# Fitting a minibinder to a HIRAN domain

The surface this binder covers is mostly β-strand, with loops around its edges. Aromatic and aliphatic side chains lie exposed there among polar and charged ones. It belongs to a HIRAN domain-containing protein from Bacteroidales, and the 65-residue minibinder lays its first two helices across it.

Target sequence: MGSTGSGNFSDYKNFSKARKGVTGSEDSIDKCALAFSTLVEDVDACDFYIKNGKLPTVGDIVSVEFNVRLIVTAEDGTIIGYLPTEYNYLRNCIAKGFTYFGRVSVVGTTPINTVVVDIIPNDAYV

Starting binder: NPMSRREYNEIVLVNVARALKGLPSETWLKAAQLVRRFLKERGMGDNPREAIEEAEALVRRWLAQ

Co-folded model of the target and the binder:
């Protein structure tokens, strides 16, 4: 198996040049306005699963809120789980007035409990 | 008391999202973003039901391309 990093030693130079040298064709994108899909962490340990004895249903509406961590909640506010830490930037977005909602897109119980959500922003100006 | 714009938009998005179940995540996300743009341009009306119907029609047209 060829290593994905076999050319990476020169990547710093090529990577930087490729990403920085095309300023006229790349607009700044506010990460707060991006929609995303993600696995939800710790679903087995959160109140939704504990209280209901089952995972949410595909199509269920969810929200993202900040409470110590970024949490995914059902419509009634029950915690389904947590967002991965790569989404911690959302804390600042929420402080700016963005809110986040979406739907459950995947639910699996085998081999482990799995919940995937699709999330979109609902900013203060919409 | 009157519905906020955020509440109005959420009602429209939730109802359109329900009509779009069965779409893969990538397509669902793009459709939802299209509805968000539509709502921004349209503004609030008295009854979100009309906006829901308009947004569903918009998404269907987009999907047919």
């Amino acid at each position: 198996m060829g290593s994905t990093g076999s050319g990476n030693f020169s990547d710093y130079k090529n990577f930087s040049k490729a990403r920085k040298g095309v300023t006229g064709s790349e607009d700044s994108i506010d990460k707060c306005a991006l929609a995303f899909s993600t696995l939800v962490e710790d679903v087995d340990a959160c109140d939704f699963y504990i209280k209901n004895g089952k995972l949410p249903t595909v199509g269920d509406i969810v929200s993202v809120e900040f409470n110590v961590r970024l949490i995914v909640t059902a419509e009634d506010g029950t915690i389904i789980g947590y967002l991965p830490t790569e989404y911690n930037y959302l804390r600042n977005c929420i402080a700016k007035g963005f809110t986040y909602f979406g739907r459950v897109s995947v639910v699996g119980t085998t081999p482990i409990n799995t919940v995937v959500v699709d999330i979109i922003p609902n900013d203060a100006y919409v | 008391n009157p519905m906020s714009r955020r509440e109005y938009n959420e009602i429209v998005l939730v109802n359109v999202a329900r009509a779009l179940k069965g779409l893969p995540s990538e397509t669902w996300l793009k459709a939802a973003q299209l509805v968000r743009r539509f709502l921004k341009e349209r503004g609030m009306g008295d009854n979100p039901r009309e906006a829901i119907e308009e947004a569903e029609a918009l998404v269907r047209r987009w999907l047919a391309q």

Every structure and every effect on binding described here is a computational prediction, not a measurement.

At the start, the binder's first helix sets Leu13 and Val14 against a patch formed by the target's Ile61, Phe101 and Ile120. Its second helix runs from Ser25, beside the target's Ser105 and Asp118, to Arg36, beside the target's Asp123. All swaps are in the binder, and each trial is compared with the working design, the best one so far.

## Trial 1: arginine 5 to isoleucine, arginine 6 to phenylalanine

This pair is predicted to weaken binding greatly. The arginines, early in the first helix, only graze the target around Thr99, Asn122 and Val126. The variant cannot be placed reliably, and such light contacts do not explain why. The starting binder remains the working design.

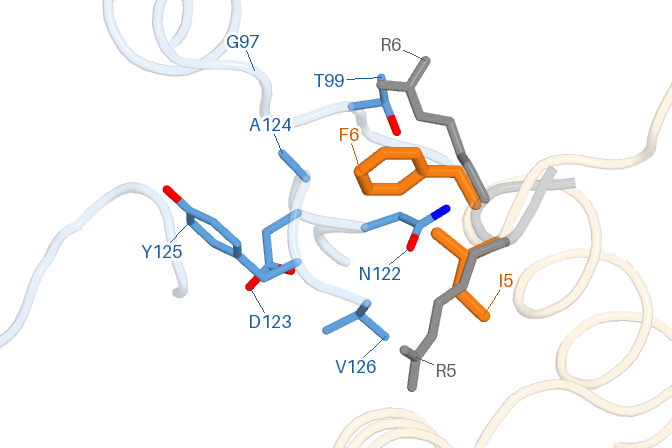
Arginine 5 to isoleucine and arginine 6 to phenylalanine, overlaid on the earlier pose near Thr99 and Val126, with old side chains gray, new ones orange and target residues blue. Each close-up shows one of several predicted models, with close polar atoms joined by dashes; some don't hold up in repeat predictions, and the text doesn't count them.

## Trial 2: serine 25 to arginine

Predicted affinity is far lower. Ser25, at the start of the second helix, hydrogen-bonds to the target's Ser105 and Asp118, whereas the arginine variant finds no convincing binding position. A positive charge might seem to suit an aspartate, but this spot probably favors a short side chain.

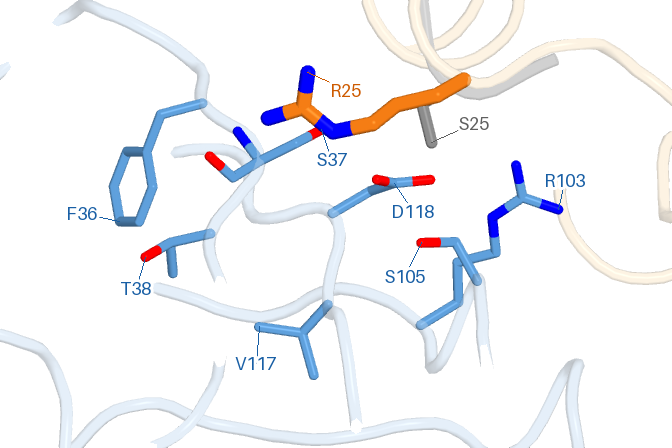
Serine 25 to arginine, overlaid on the earlier pose beside the target's Ser105 and Asp118.

## Trial 3: asparagine 9 to aspartate

The swap leaves predicted affinity about the same. In the first helix, Asn9 brushes the target's Asn122, while Asp9 hydrogen-bonds to the target's Tyr125. The second helix meanwhile loses contact with the target's Ala35 and Phe36, which may offset the gain. The swap is not kept.

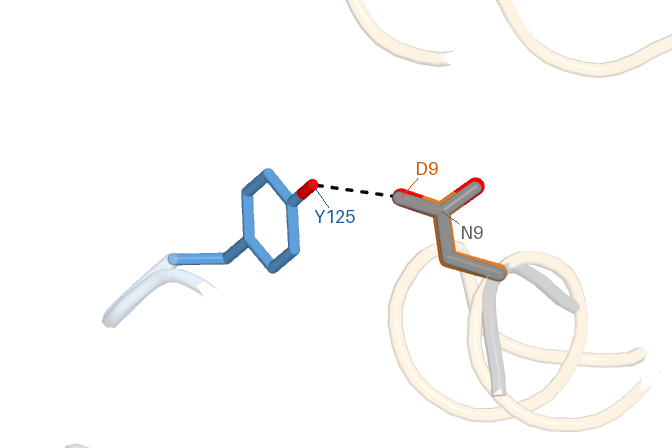
Asparagine 9 to aspartate near the target's Tyr125, with the old binder overlaid on the new pose.

## Trial 4: proline 24 to serine, leucine 29 to tyrosine

Predicted binding is essentially unchanged. Loop position 24 skims the target's Arg103 either way. Leu29, in the second helix, rests on the target's Phe36 and Asp118; tyrosine reaches Ala35 and Ile120 and hydrogen-bonds to Phe36's backbone and to Ser37. However, the binder's Ser25, Ala32 and Gln33 lose contacts, so this looks like an even trade. Neither swap is kept.

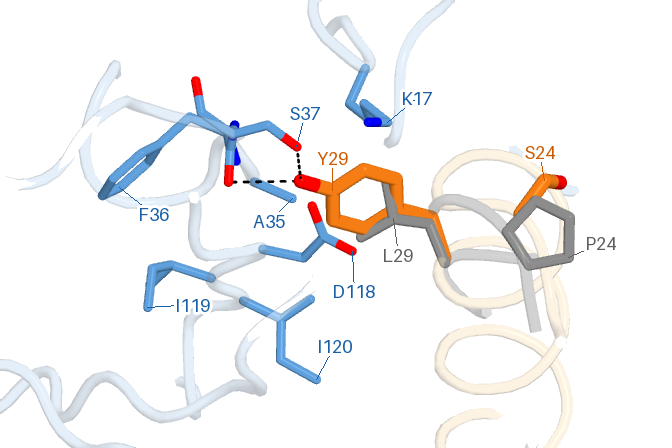
Proline 24 to serine and leucine 29 to tyrosine, with the target's Phe36 and Ser37 and the old binder overlaid on the new pose.

## Trial 5: asparagine 9 to glycine, lysine 40 to arginine

Together these make little difference to predicted affinity. Gly9 grazes the target's Asn122 as asparagine does. Lys40 has no lasting partner, and Arg40 only brushes the target's Ala124 and Tyr125. The binder's Leu13 and Trp28 gain packing while its Arg36 loses the salt bridge to the target's Asp123, perhaps cancelling out. The working design stands.

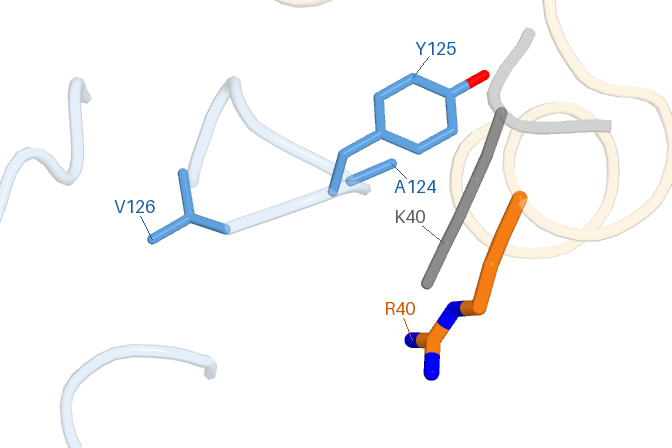
Lysine 40 to arginine near the target's Ala124 and Tyr125.

## Trial 6: leucine 13 to glutamate, serine 25 to aspartate

These swaps are predicted to weaken binding severely, and no trustworthy pose emerges. Glutamate puts a charge where leucine covers the target's hydrophobic Phe101 and Ile120. Aspartate puts an acid where serine bonds to the target's Asp118, itself an acid. Either could be costly, but the trial cannot separate them.

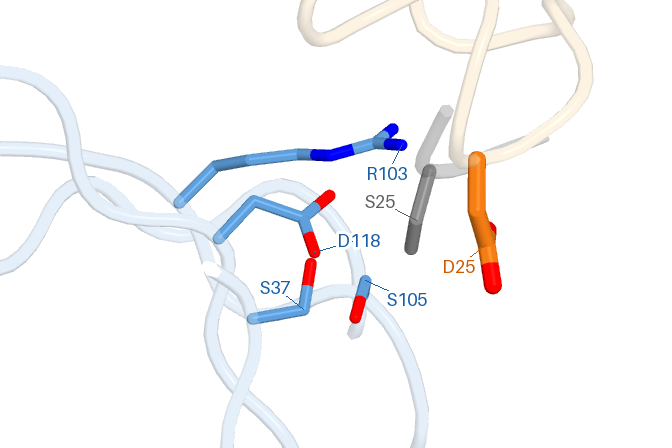
Serine 25 to aspartate, overlaid on the earlier pose beside the target's Ser105 and Asp118.

## Trial 7: glutamine 33 to methionine

Predicted affinity is higher. From the second helix, Gln33 lies against the target's Ala35; methionine keeps that contact and adds Ile120 and Pro121. A flexible, nonpolar side chain probably suits these hydrophobic neighbors better than an amide does. Met33 enters the working design.

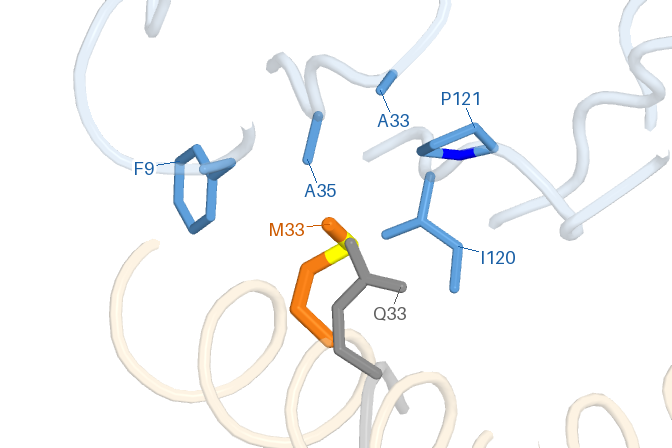
Glutamine 33 to methionine among the target's Ala35, Ile120 and Pro121.

## Trial 8: alanine 17 to leucine, arginine 18 to glutamine

The pair is predicted to weaken binding. Leu17, late in the first helix, meets the target's Phe101 as lightly as alanine does. Gln18 stays against the target's Ile61 but lacks arginine's salt bridge to Glu75. The binder's Met33 also leaves the target's Ile120 and Pro121. Both losses may contribute, and the swaps are dropped.

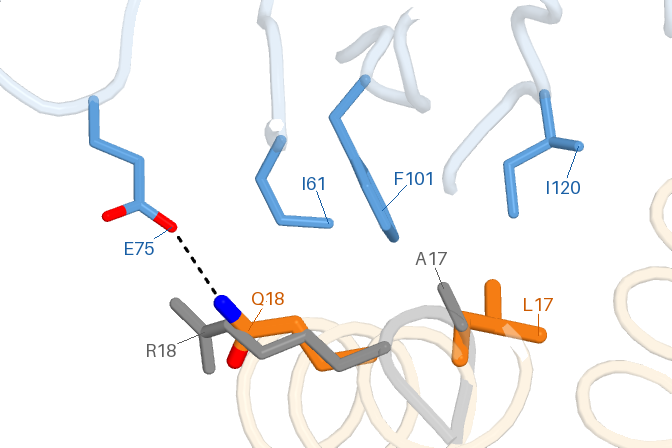
Alanine 17 to leucine and arginine 18 to glutamine near the target's Ile61, Glu75 and Phe101.

## Trial 9: leucine 13 to lysine

With this swap, predicted affinity is much lower. Leu13 here lies against the target's Phe101 and Asn122. Lysine keeps Phe101 and reaches Ile61 and Ser63, hydrogen-bonding to the serine, but the binder shifts. Its Val14 leaves the target's Phe101, and its Arg18 loses the target's Ile61 and Glu75. A charge on this hydrophobic patch appears to cost more than the new contacts repay.

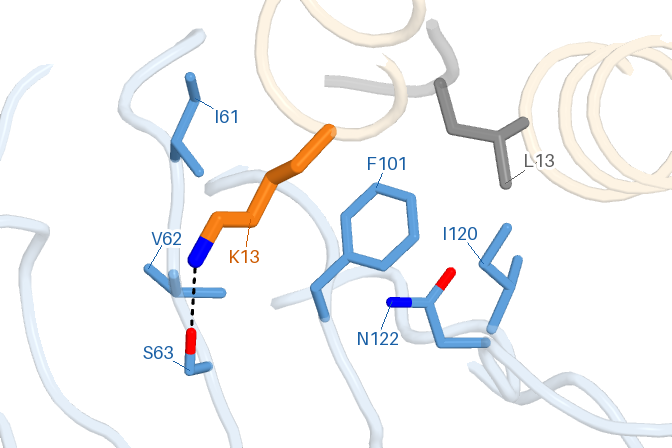
Leucine 13 to lysine with the target's Ile61, Ser63 and Phe101.

## Trial 10: arginine 37 to methionine

This swap is predicted to weaken binding. Neither side chain at this second-helix position holds a consistent contact with the target, so the contacts offer no explanation. Arg37 stays.

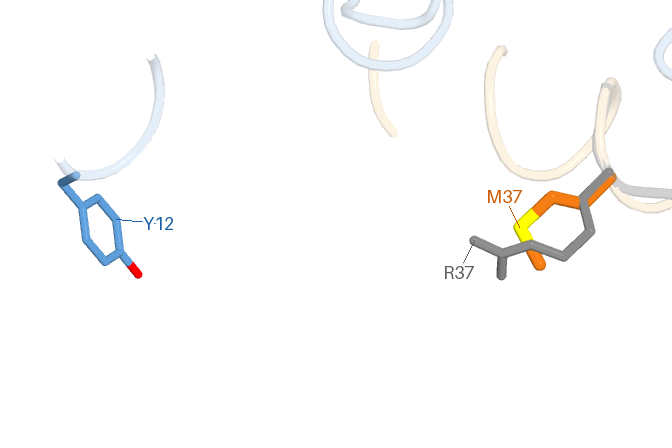
Arginine 37 to methionine, with the target's Tyr12.

## Trial 11: valine 14 to phenylalanine, arginine 18 to valine

Predicted affinity is lower for this pair. Val14 touches the target's Ile61 and Phe101, but the larger phenylalanine keeps only Ile61. Val18 also meets Ile61, though it cannot form the salt bridge to Glu75, and the binder's Met33 loses the target's Ile120. Hydrophobicity alone seems insufficient here; shape and charge probably matter too.

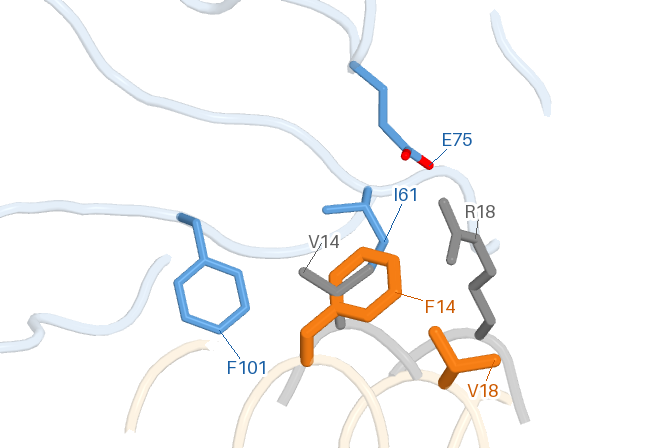
Valine 14 to phenylalanine and arginine 18 to valine beside the target's Ile61, Glu75 and Phe101.

## Trial 12: arginine 6 to glutamine, leucine 13 to glutamate

The variant's predicted affinity is far lower. Arg6 rests on the target's Thr99, which glutamine only skims. Glu13 keeps the target's Phe101 but loses Asn122, and the second helix gives up contacts with the target's Ala35, Phe36 and Pro121. Given trial 9, charge at position 13 is the likelier cause, although the glutamine may share the blame.

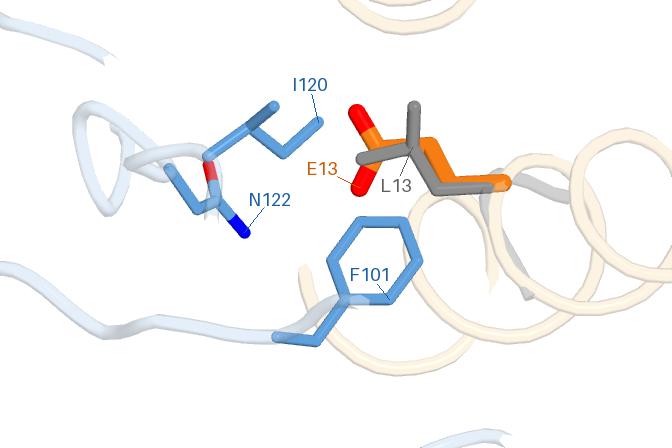
Leucine 13 to glutamate near the target's Phe101 and Asn122.

## Trial 13: serine 25 to lysine

Lysine is predicted to weaken binding sharply. Serine bonds to the target's Ser105 and Asp118, while the variant, as in trial 2, has no dependable pose. This again suggests that a long, charged side chain cannot stand in for the small hydroxyl.

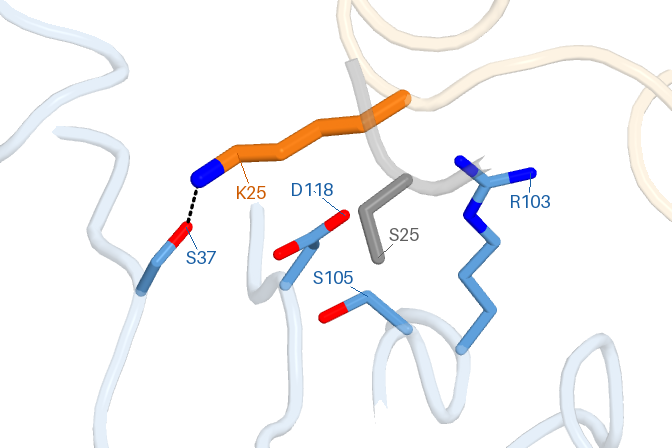
Serine 25 to lysine beside the target's Ser105 and Asp118.

## Trial 14: serine 4 to threonine, asparagine 9 to aspartate

These swaps are predicted to strengthen binding. Position 4, in the loop before the first helix, has no steady partner before or after, and Asp9 gives up asparagine's faint contact with the target's Asn122. The contacts do not explain the gain. Asp9 alone is neutral in trial 3, but that design lacks Met33, so Thr4 cannot simply take the credit. Both join the working design.

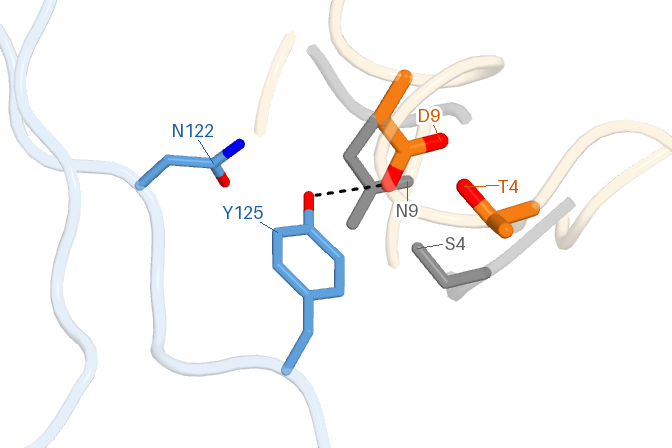
Serine 4 to threonine and asparagine 9 to aspartate, with the target's Asn122 and Tyr125.

## Trial 15: valine 14 to alanine, alanine 17 to glutamate

Predicted affinity is much lower. Val14 and Ala17 both lie against the target's Phe101, and neither replacement does: Ala14 just brushes the target's Ile61, and Glu17 its Gly59 and Arg103. The binder shifts and loses, among other contacts, its Arg18 salt bridge to the target's Glu75. Removing nonpolar bulk while adding a charge plausibly unseats the first helix.

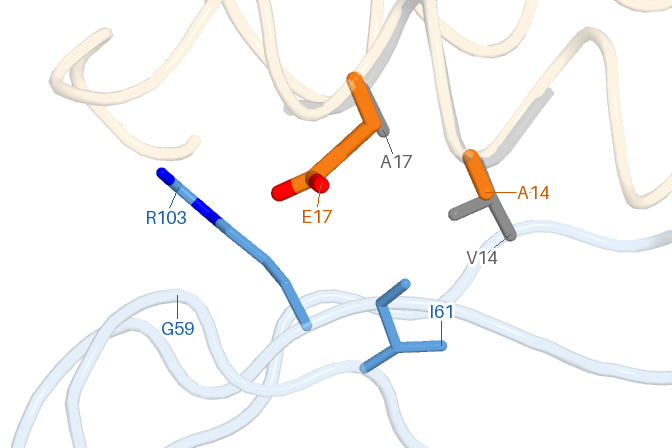
Valine 14 to alanine and alanine 17 to glutamate near the target's Ile61 and Arg103, with the old binder overlaid on the new pose.

## Trial 16: arginine 5 to glutamate, arginine 18 to lysine

This combination is predicted to weaken binding. Glu5 meets the target's Tyr125, where arginine has no steady contact, and Lys18 preserves both the packing against the target's Ile61 and the salt bridge to Glu75. The pose moves, but the contacts themselves do not account for the decline. Both arginines stay.

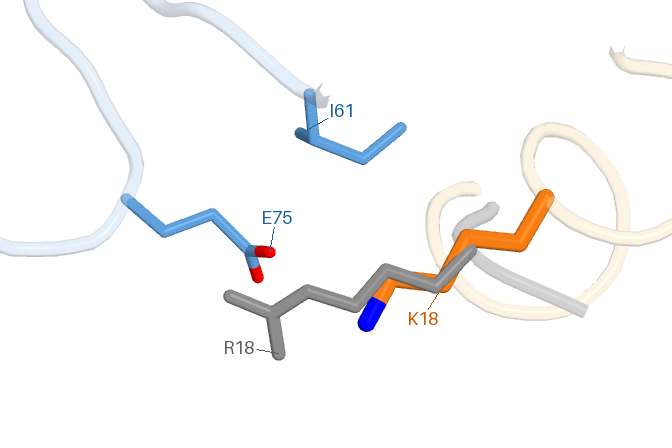
Arginine 18 to lysine beside the target's Ile61 and Glu75.

## Trial 17: serine 25 to arginine, leucine 29 to phenylalanine

Predicted affinity is far lower with these swaps. Arg25 does find a place this time, forming a salt bridge with the target's Asp118 and a hydrogen bond with Ser37, though not serine's bond to Ser105. Phe29 trades the target's Phe36 for Ala35 and Ile120, both of which the binder's Met33 loses. The bulkier residues may crowd the second helix, and trial 2 makes arginine the main suspect.

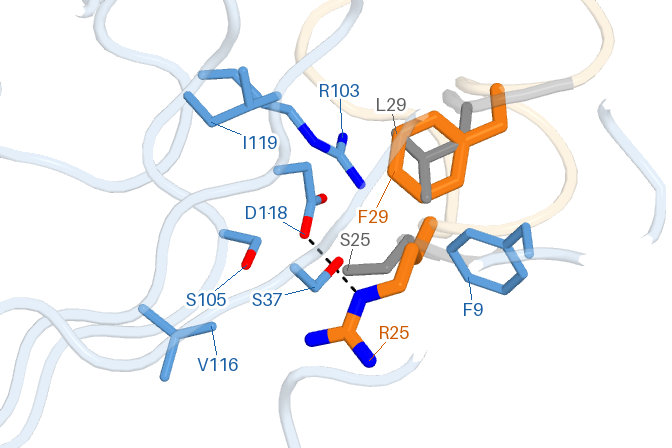
Serine 25 to arginine and leucine 29 to phenylalanine near the target's Ser37 and Asp118.

## Trial 18: alanine 32 to methionine, glutamate 56 to methionine

The pair is predicted to strengthen binding. Met32, in the second helix, sits against the target's Ile120 as alanine does, and its longer side chain may cover it more fully. Position 56, in the third helix, makes no steady target contact with either residue. Neither swap is tested alone, so the credit cannot be assigned. Both enter the working design.

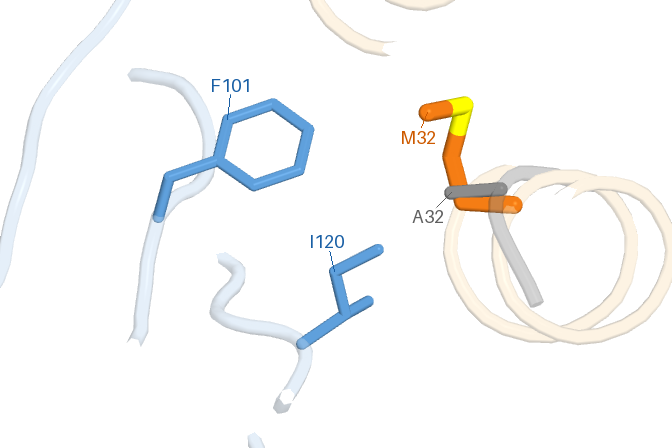
Alanine 32 to methionine near the target's Phe101 and Ile120.

## The final design

The best design overall comes from trial 18 and carries Thr4, Asp9, Met32, Met33 and Met56. Its predicted affinity is far higher than the starting binder's, and its interface is modelled with confidence.

Final binder: NPMTRREYDEIVLVNVARALKGLPSETWLKAMMLVRRFLKERGMGDNPREAIEEAMALVRRWLAQ

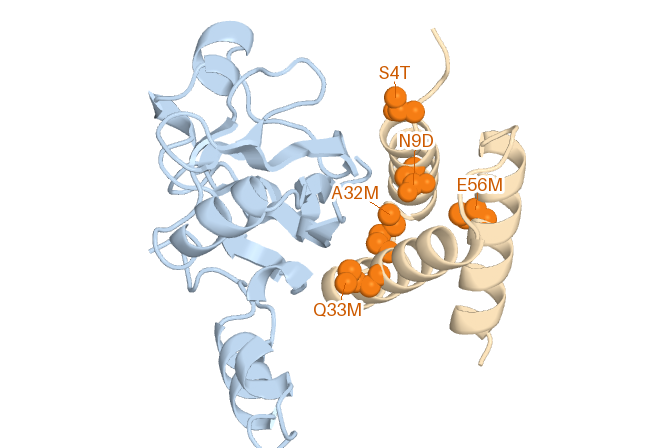
The whole final complex, with the target pale blue, the binder pale orange and side chains that differ from the start as orange spheres.

## What this target wants from a binder

The predictions favor well-fitted nonpolar side chains over the target's Ile61, Phe101 and Ile120. The binder's first helix supplies Leu13, Val14 and Ala17. Its second places Trp28 against the target's Gly102, Arg103 and Asp118, Leu29 against Phe36, and Met32 and Met33 against Ile120. Methionine 33 is the only swap that raises predicted affinity when tested alone.

Around this core, the predictions favor small, polar Ser25 facing the target's Asp118 and Arg18 pairing with the target's Glu75. In the final model, the binder's Arg36 and Lys40 also pair with the target's Asp123, and its Asp9 bonds to the target's Tyr125, though those bonds' value is not established.

The clearest things to avoid are a charge at binder position 13 and a long, charged residue at 25. Every variant that replaces Val14, Ala17 or Arg18 also has lower predicted affinity, though always with a second swap present. A new hydrogen bond or salt bridge is no guarantee: the predictions favor additions that leave both helices seated.